Researcher: The target is cell division protein ZapA from Bacillaceae: MSGQDKTRATVDIYGQPYKIVGTESTSHIRLVASIVDDKMREISKKNPYLDINKLAVLTAVNIVNEYVKLKEEYEMLEKKLHQKEE

The starting design is a 92-residue minibinder: SKRKAVREAIEALQRFAQAALVNGDKGAEEKAAEFAEELSAYEAAVGPSSKIMKSLFKTISRLTKQYPKAPPEEREQILATIVLLFLKLLLQ

The two are predicted to dock like this:
């Protein structure tokens, strides 16, 4: 099933175009790009003198930290649901 | 636990990146040392690990120790590399 259909989308992230290839819809790819763009602009407003390379690195760390937090919360919720089903 | 060790490591990395990139490198050496400690705790919490994971832990640790000793013009690239490798580690 994997590898049959690939989508290509060109997205703008912080004013720069990127081609993204994947198995997700173009709508999903554009949503992800928008989330990254929003976060970069948020950090840029708080730190207006960052060049794009520093901004990208800091944004990546911030997003990864939120992912780790969300993953922990999801696992705790799953544990609660499993206990209720016993 | 592994979950706690991962969270502490990424939070330490976040503080390190903030000091290095936003605060003009002020306090970055201290934050690098804190990240190195949390990375070591994360490695211990993982326990037996693949060859790839062992290599990633070793490389990230070496780069983190190198950061405060490196010339200022090299530090941004060293930090960016640490962040990229840590992401690879989390995806293992």
């Amino acid at each position: 099933m994997s590898g049959q259909d690939k989508t290509r989308a060109t997205v703008d992230i912080y004013g720069q175009p990127y081609k993204i290839v994947g198995t997700e819809s173009t709508s999903h790819i554009r949503l992800v790009a928008s989330i990254v763009d929003d976060k970069m602009r948020e950090i840029s407003k708080k730190n207006p003198y960052l060049d794009i390379n520093k901004l990208a690195v800091l944004t990546a760390v911030n997003i990864v930290n939120e992912y780790v937090k969300l993953k922990e919360e999801y696992e705790m919720l799953e544990k609660k649901l499993h206990q209720k089903e016993e | 636990s592994k979950r706690k060790a991962v969270r502490e490591a990424i939070e330490a990395l976040q503080r390190f990146a903030q000091a290095a990139l936003v605060n003009g490198d002020k306090g970055a050496e201290e934050k690098a040392a804190e990240f190195a400690e949390e990375l070591s705790a994360y490695e211990a919490a993982v326990g037996p690990s693949s060859k790839i994971m062992k290599s990633l832990f070793k490389t990230i640790s070496r780069l983190t120790k190198q950061y405060p000793k490196a010339p200022p013009e090299e530090r941004e690239q060293i930090l960016a590399t640490i962040v990229l490798l840590f992401l690879k580690l989390l995806l293992q």

Nothing here is measured in a lab: the structures are predicted, and each outcome is judged from the computed interface.

The first step makes R7K, I10V, E11S and L90D. In binder helix 1, R7 forms a salt bridge with target E72, I10 packs against target V64, N65 and V68, and E11 grazes target N65 and K69. Binder L90, in helix 4, brushes target V64 and V68. Do these edits strengthen or weaken the predicted complex?

Modeller: They weaken it, and the variant has no reliable pose. Aspartate beside two valines may be costly, since charges are hard to bury, but any of the edits could contribute. The start remains the incumbent.

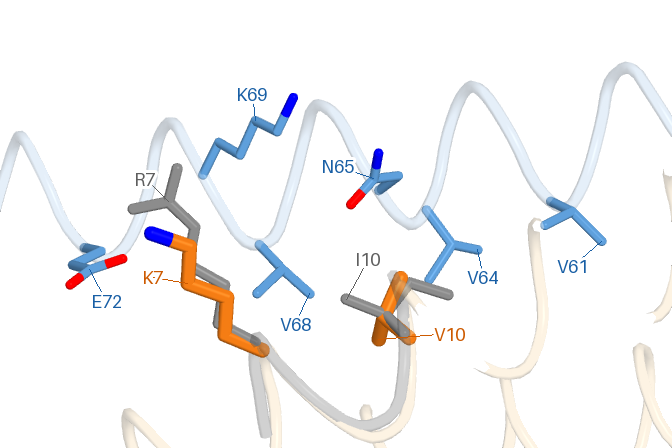
I10V and R7K near target V64, N65, V68 and E72, with old side chains gray, new ones orange and target residues blue. These views use one predicted model apiece and draw its polar contacts as dashes; some don't hold up in repeat predictions, and the text doesn't count them.

Researcher: Does I10M alone, beside target V64, N65 and V68, leave predicted affinity intact?

Modeller: Yes, it is about the same. Methionine keeps target N65 and V68 and trades V64 for V61, so its flexible, nonpolar chain seems an even substitute. The edit is not kept.

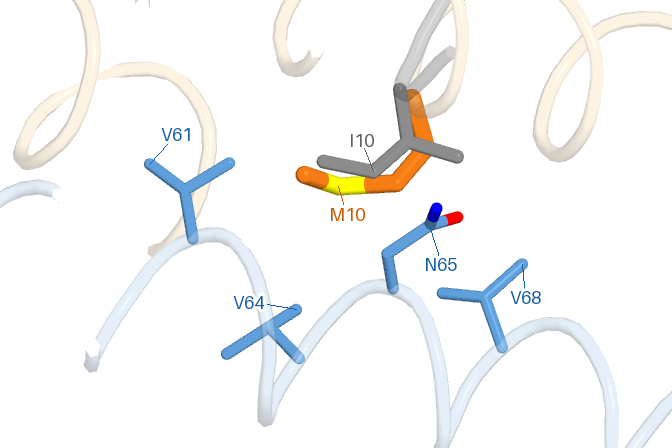
I10M beside target V61, V64, N65 and V68.

Researcher: L87A and L90V shrink two leucines in binder helix 4. Both graze target V64, and L90 also grazes target V68. Does this variant lose predicted affinity?

Modeller: No, it gains a great deal and becomes the incumbent. Binder V90 packs against target Y67, while A87 still skims target V64. Elsewhere, binder E76 gains a salt bridge to target K54, and binder R7 settles against target K69 despite their like charges. Smaller side chains may let the helix seat better, though neither edit can take sole credit.

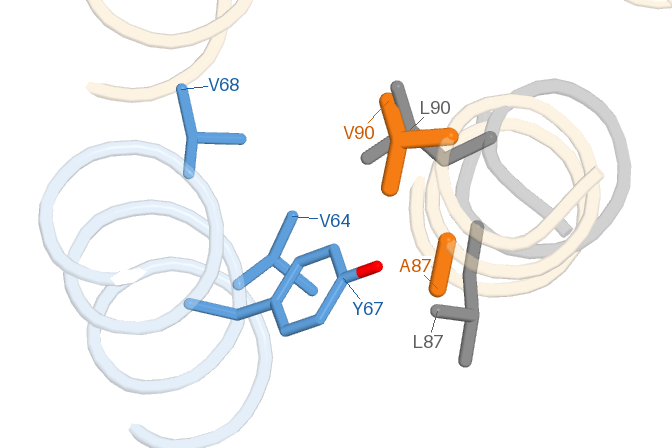
L90V and L87A beside target V64, Y67 and V68.

Researcher: Next come R7K and L13Q in binder helix 1. R7 pairs with target E72 and leans on target K69, and L13 just reaches target V61. In short, what is the expected effect on binding?

Modeller: It is expected to diminish greatly, with no dependable pose. Lysine keeps the charge but lacks arginine's broad hydrogen-bonding group, and glutamine makes a nonpolar position polar. Either could matter, and both are dropped.

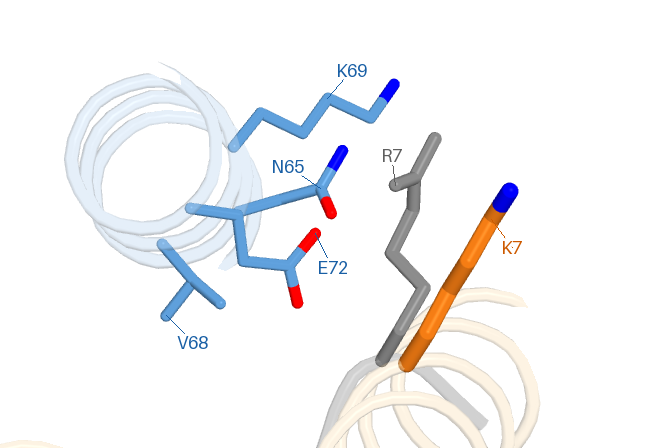
R7K near target N65, V68, K69 and E72.

Researcher: What does I10L do to predicted binding? The binder's isoleucine still lies against target V64, N65 and V68.

Modeller: It weakens binding sharply and leaves the placement uncertain, so I10 stays. Methionine is tolerated here, which suggests that shape matters as well as hydrophobicity. Leucine's forked end may fit poorly where an unbranched chain can adapt.

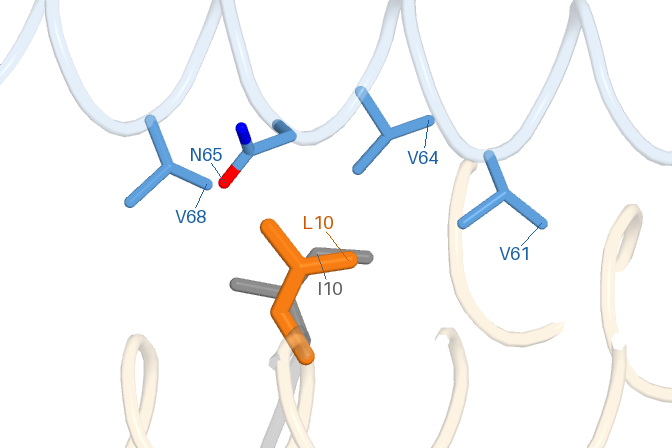
I10L beside target V61, V64, N65 and V68.

Researcher: In binder helix 4, E76 forms a salt bridge with target K54 while near the like-charged target D51, and L79 brushes target V57. Do E76I and L79D strengthen or weaken the modelled complex?

Modeller: They weaken it severely, and no convincing pose emerges. Losing the salt bridge and placing a charge beside a valine are both plausible causes. The incumbent stands.

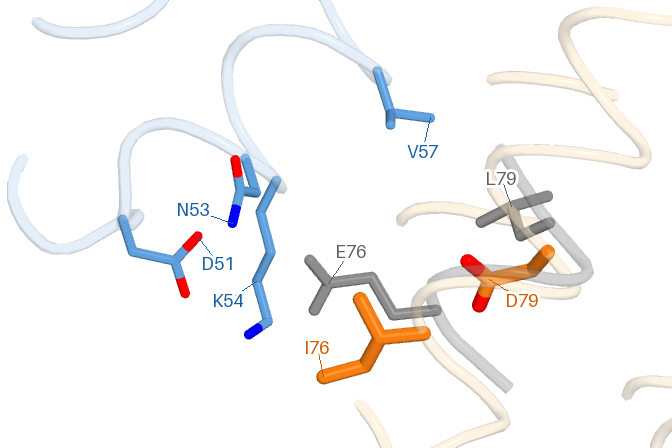
E76I and L79D near target D51, N53, K54 and V57, with the variant laid onto the earlier design's pose.

Researcher: Binder E11 grazes target N65, and binder V83, in helix 4, nestles against target V57, A60 and V61. Do E11I and V83T leave predicted affinity intact?

Modeller: No, it drops steeply, and both are discarded. Binder I11 makes no lasting contact, and T83 keeps target A60 and V61 but loses V57. Binder E76 gains a hydrogen bond to the backbone of target K54, while binder R7 leaves target K69. Threonine's hydroxyl probably suits this nonpolar patch poorly, although E11I may share the blame.

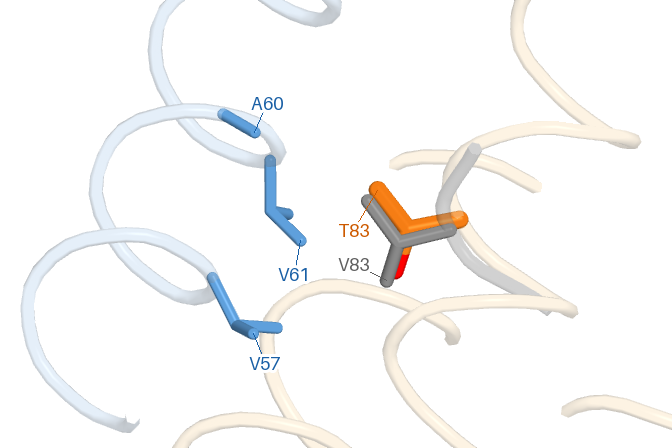
V83T beside target V57, A60 and V61.

Researcher: This step combines V6A, A17V, I52E and V90L. Binder V6 rests on target V68, A17 skims target L58 and V61, and V90 rests on target Y67. Binder I52, in helix 3, has no regular target contact. Is predicted affinity lost?

Modeller: Yes, heavily, with no trustworthy pose. Restoring leucine at 90 undoes part of the earlier helix 4 change, and valine at 17 may crowd the target, but the causes cannot be separated. None is kept.

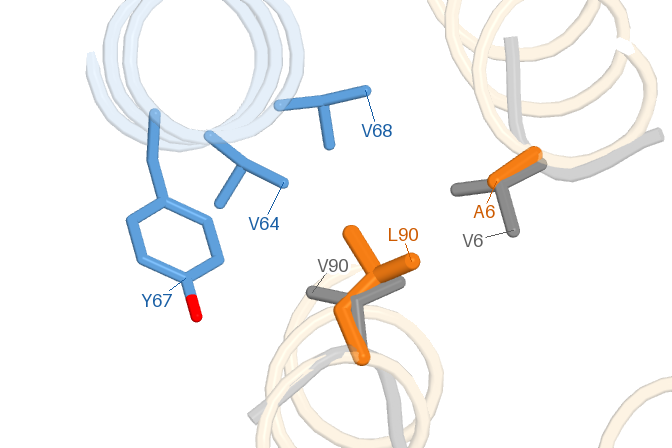
V90L and V6A near target V64, Y67 and V68.

Researcher: What effect is expected from I10R, Q18K, V22I and F86I? Binder I10 sits on target V64, N65 and V68, and Q18 grazes target N47 and L58. Binder V22 meets target L50, and F86 meets target V64.

Modeller: Binding is expected to fall greatly, and the pose is unresolved. Arginine at 10 brings a charge to a largely nonpolar site, making it one suspect among the four. The incumbent is unchanged.

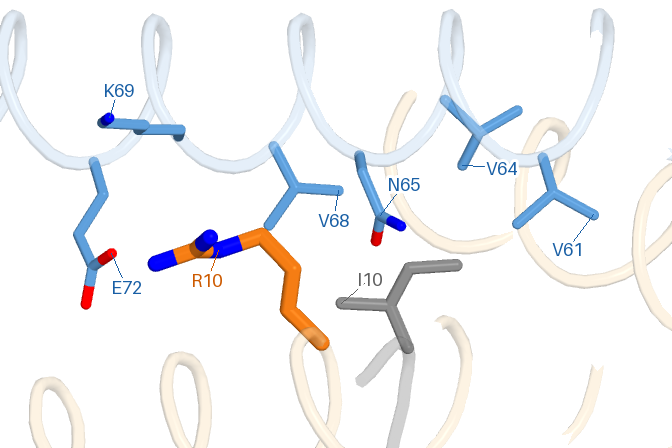
I10R near target V61, V64, N65, V68, K69 and E72.

Researcher: Binder L91, near the end of helix 4, packs against target Y67. What does L91M do to predicted binding?

Modeller: It strengthens binding and joins the incumbent. Methionine has the same partner, so the contacts alone don't explain the gain. Its flexible, sulfur-containing chain may lie more favorably against the aromatic ring.

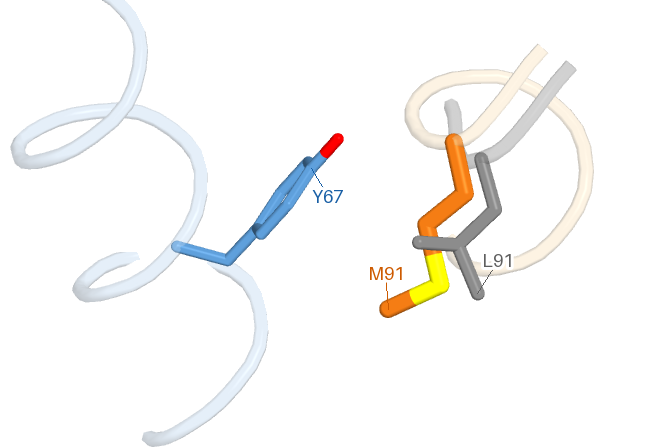
L91M beside target Y67.

Researcher: Now take R7W, L13R, E76A and V90L. Binder R7 and E76 form salt bridges with target E72 and K54, respectively. Binder L13 brushes target V61, and V90 now meets target Y67 and V68. Is the predicted complex stronger or weaker?

Modeller: Much weaker, without a credible pose, so the incumbent stays. Removing both salt bridges could account for it, as could the charge at 13 or the bulk at 90.

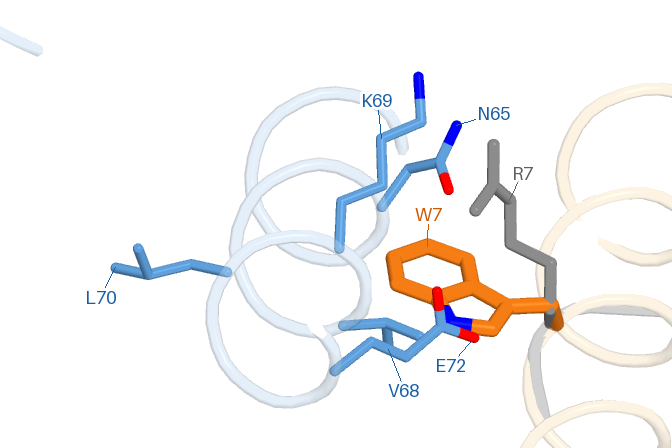
R7W near target V68, K69 and E72, with the variant laid onto the earlier design's pose.

Researcher: Does I10M leave predicted affinity intact in this incumbent, where binder I10 touches target V64, N65 and V68?

Modeller: Yes, it is essentially unchanged, and the edit is not adopted. Methionine keeps all those partners. Binder A17 gains packing on target V61, and binder A87 replaces F86 against target V64, apparently a rearrangement with no net benefit.

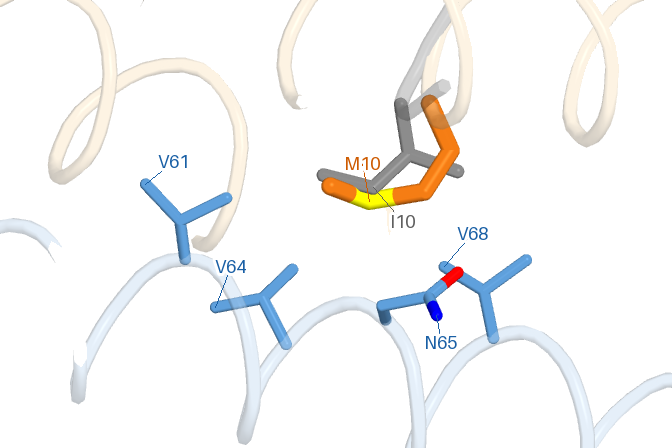
I10M beside target V61, V64, N65 and V68.

Researcher: Consider L13Y, F86A, V90I and M91F. Binder L13 skims target V61, F86 covers target V64, V90 meets target Y67 and V68, and M91 lies on that same tyrosine. Does the variant lose predicted affinity?

Modeller: Yes, by a wide margin, and it cannot be placed reliably. All four new residues can pack against nonpolar surfaces, so fit may be the problem: three positions grow while 86 loses its ring. The set is dropped.

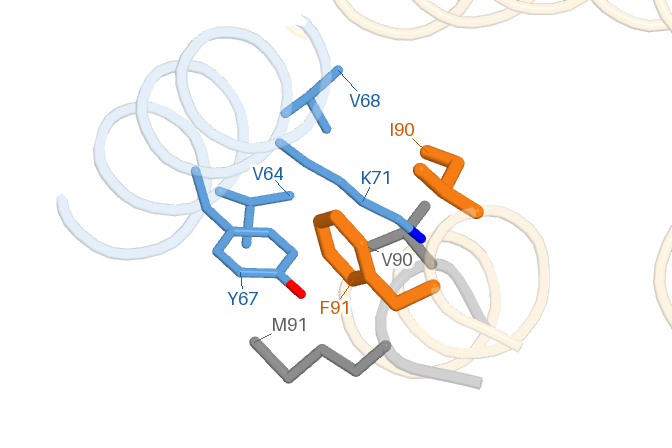
V90I and M91F near target V64, Y67, V68 and K71.

Researcher: Binder E73, in helix 4, makes no consistent contact with the target. What is the expected effect of E73S?

Modeller: Essentially none. Serine also stays clear of the target, so this charge seems dispensable. The incumbent keeps E73.

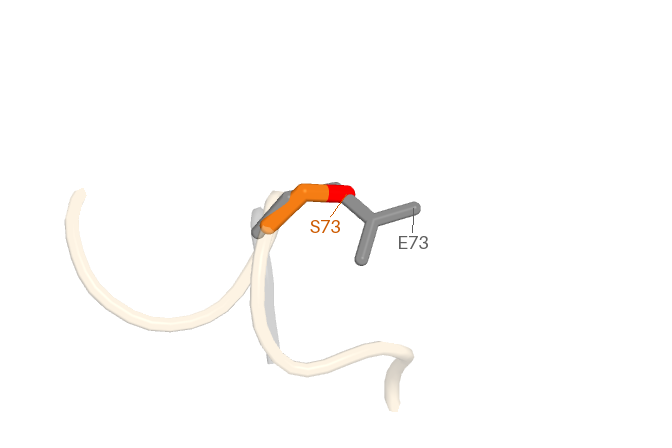
E73S, with no target residue close enough to draw.

Researcher: What do R7M and V22F do to predicted binding? Binder R7 engages target K69 and E72, and V22 touches L50 in a target loop.

Modeller: They weaken it greatly, leaving no settled pose, and are rejected. Methionine cannot form the salt bridge, and phenylalanine may be too large beside the loop. Every variant replacing binder R7 has fared worse, though always with other edits present.

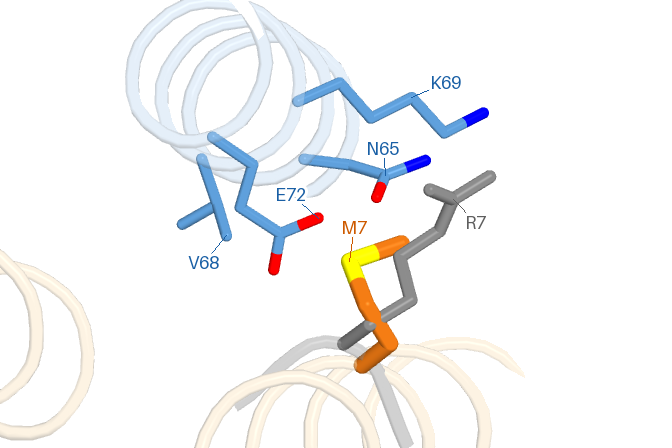
R7M near target N65, V68, K69 and E72.

Researcher: Binder V6, early in helix 1, packs against target V68. Does V6Q strengthen or weaken the modelled complex?

Modeller: Neither, and it is not carried forward. Glutamine still lies against target V68, perhaps using its methylene groups while its amide stays in solvent.

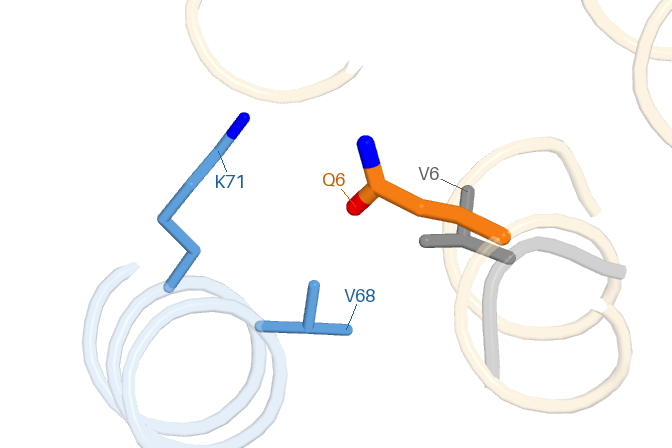
V6Q beside target V68 and K71.

Researcher: This step makes K2R, V6L, I10M and T59S. Binder V6 touches target V68, and I10 touches target V64, N65 and V68. Binder K2, in helix 1, and T59, in helix 3, have no steady partners on the target. Is predicted affinity intact?

Modeller: It actually increases, and all four enter the incumbent. Binder L6 and M10 keep their partners, while A17 and A87 gain packing on target V61 and V64, respectively. Binder R3 stops packing on target E72, and R7's like-charge contact with target K69 disappears. I10M alone gives those alanine contacts without a gain, so other edits probably contribute. Leucine may cover target V68 better, but that edit is never isolated.

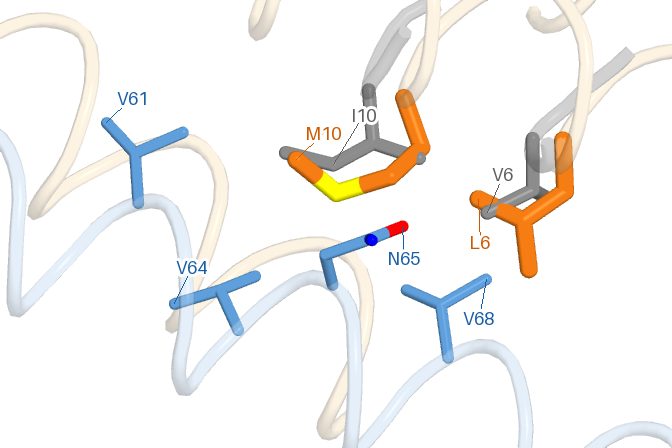
I10M and V6L beside target V61, V64, N65 and V68.

Researcher: Binder E73 has no regular target partner, while E76 pairs with target K54 near target D51. Do E73S and E76D cost any predicted affinity?

Modeller: No, it is preserved, and the incumbent stays. Binder S73 remains out of contact, while D76 packs against target K54 and keeps the salt bridge. The negative charge seems to matter more here than chain length.

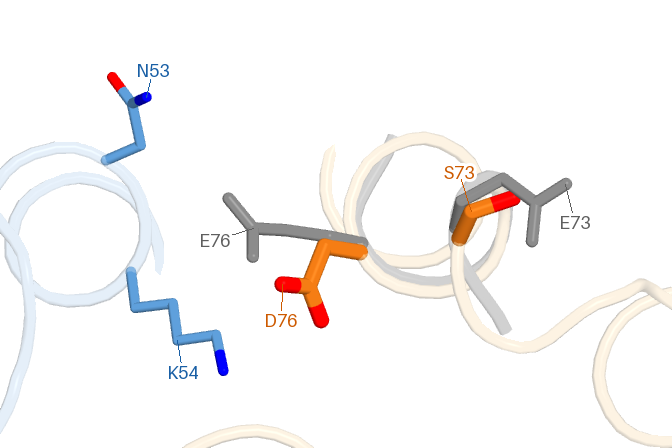
E76D and E73S, shown with target N53 and K54.

Researcher: What effect is expected from T64A? The binder's T64 lies in helix 3, without lasting target contact.

Modeller: No notable effect, so it is not kept. Alanine makes no steady contact either. Binder R3 regains packing on target E72 and binder A87 loses it on target V64, shifts that appear to matter little.

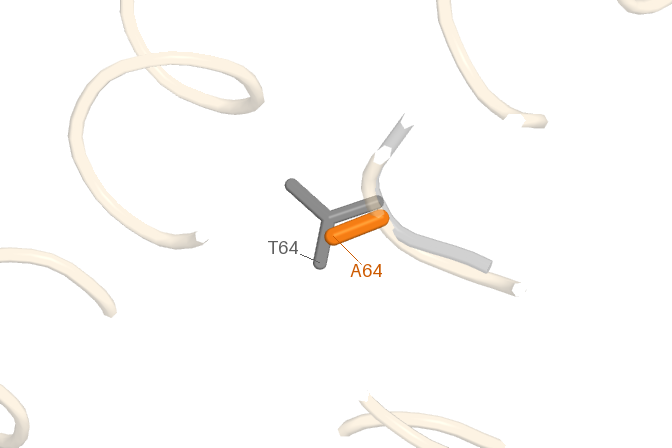
T64A, with no target residue near enough to draw.

Researcher: Which design is best overall, and what does this target want?

Modeller: The best carries K2R, V6L, I10M, T59S, L87A, L90V and L91M. It is predicted to bind far better than the start, with a confidently modelled interface: SRRKALREAMEALQRFAQAALVNGDKGAEEKAAEFAEELSAYEAAVGPSSKIMKSLFKSISRLTKQYPKAPPEEREQILATIVLLFAKLVMQ

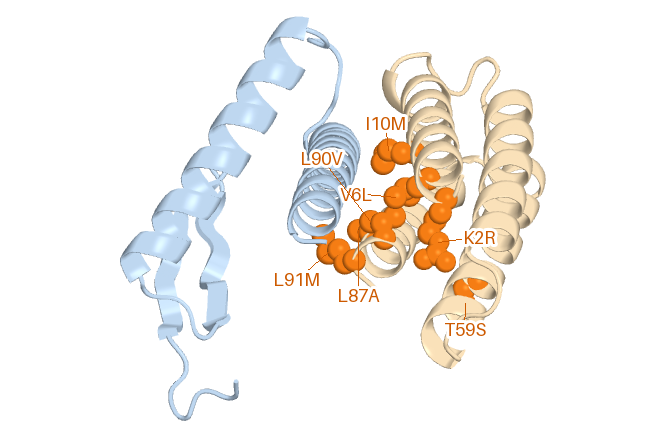
The whole final complex, with the target pale blue, the binder pale orange and side chains that differ from the start as orange spheres.

The predictions favor two binder helices covering the target's nonpolar helical stripe of V57, L58, A60, V61, V64, Y67 and V68. Binder helix 1 supplies leucine at 6, where valine or glutamine also serves, and methionine or isoleucine at 10. Binder Q14 and A17 meet target V61, L21 covers target K54, V57 and L58, and V22 reaches target N47 and L50.

In binder helix 4, they favor nonpolar V83 and F86, the smaller pair A87 and V90, and methionine at 91 against target Y67. Binder V90 also makes a backbone hydrogen bond to target K71. Salt bridges flank this core: binder R3 with target E75, binder R7 with target E72, and either acid at binder 76 with target K54.

The clearest thing to avoid is leucine at binder position 10. Combined edits also argue, less certainly, against removing the salt bridges from binder 7 and 76, enlarging binder 90, or placing charges or a hydroxyl against the target's nonpolar stripe.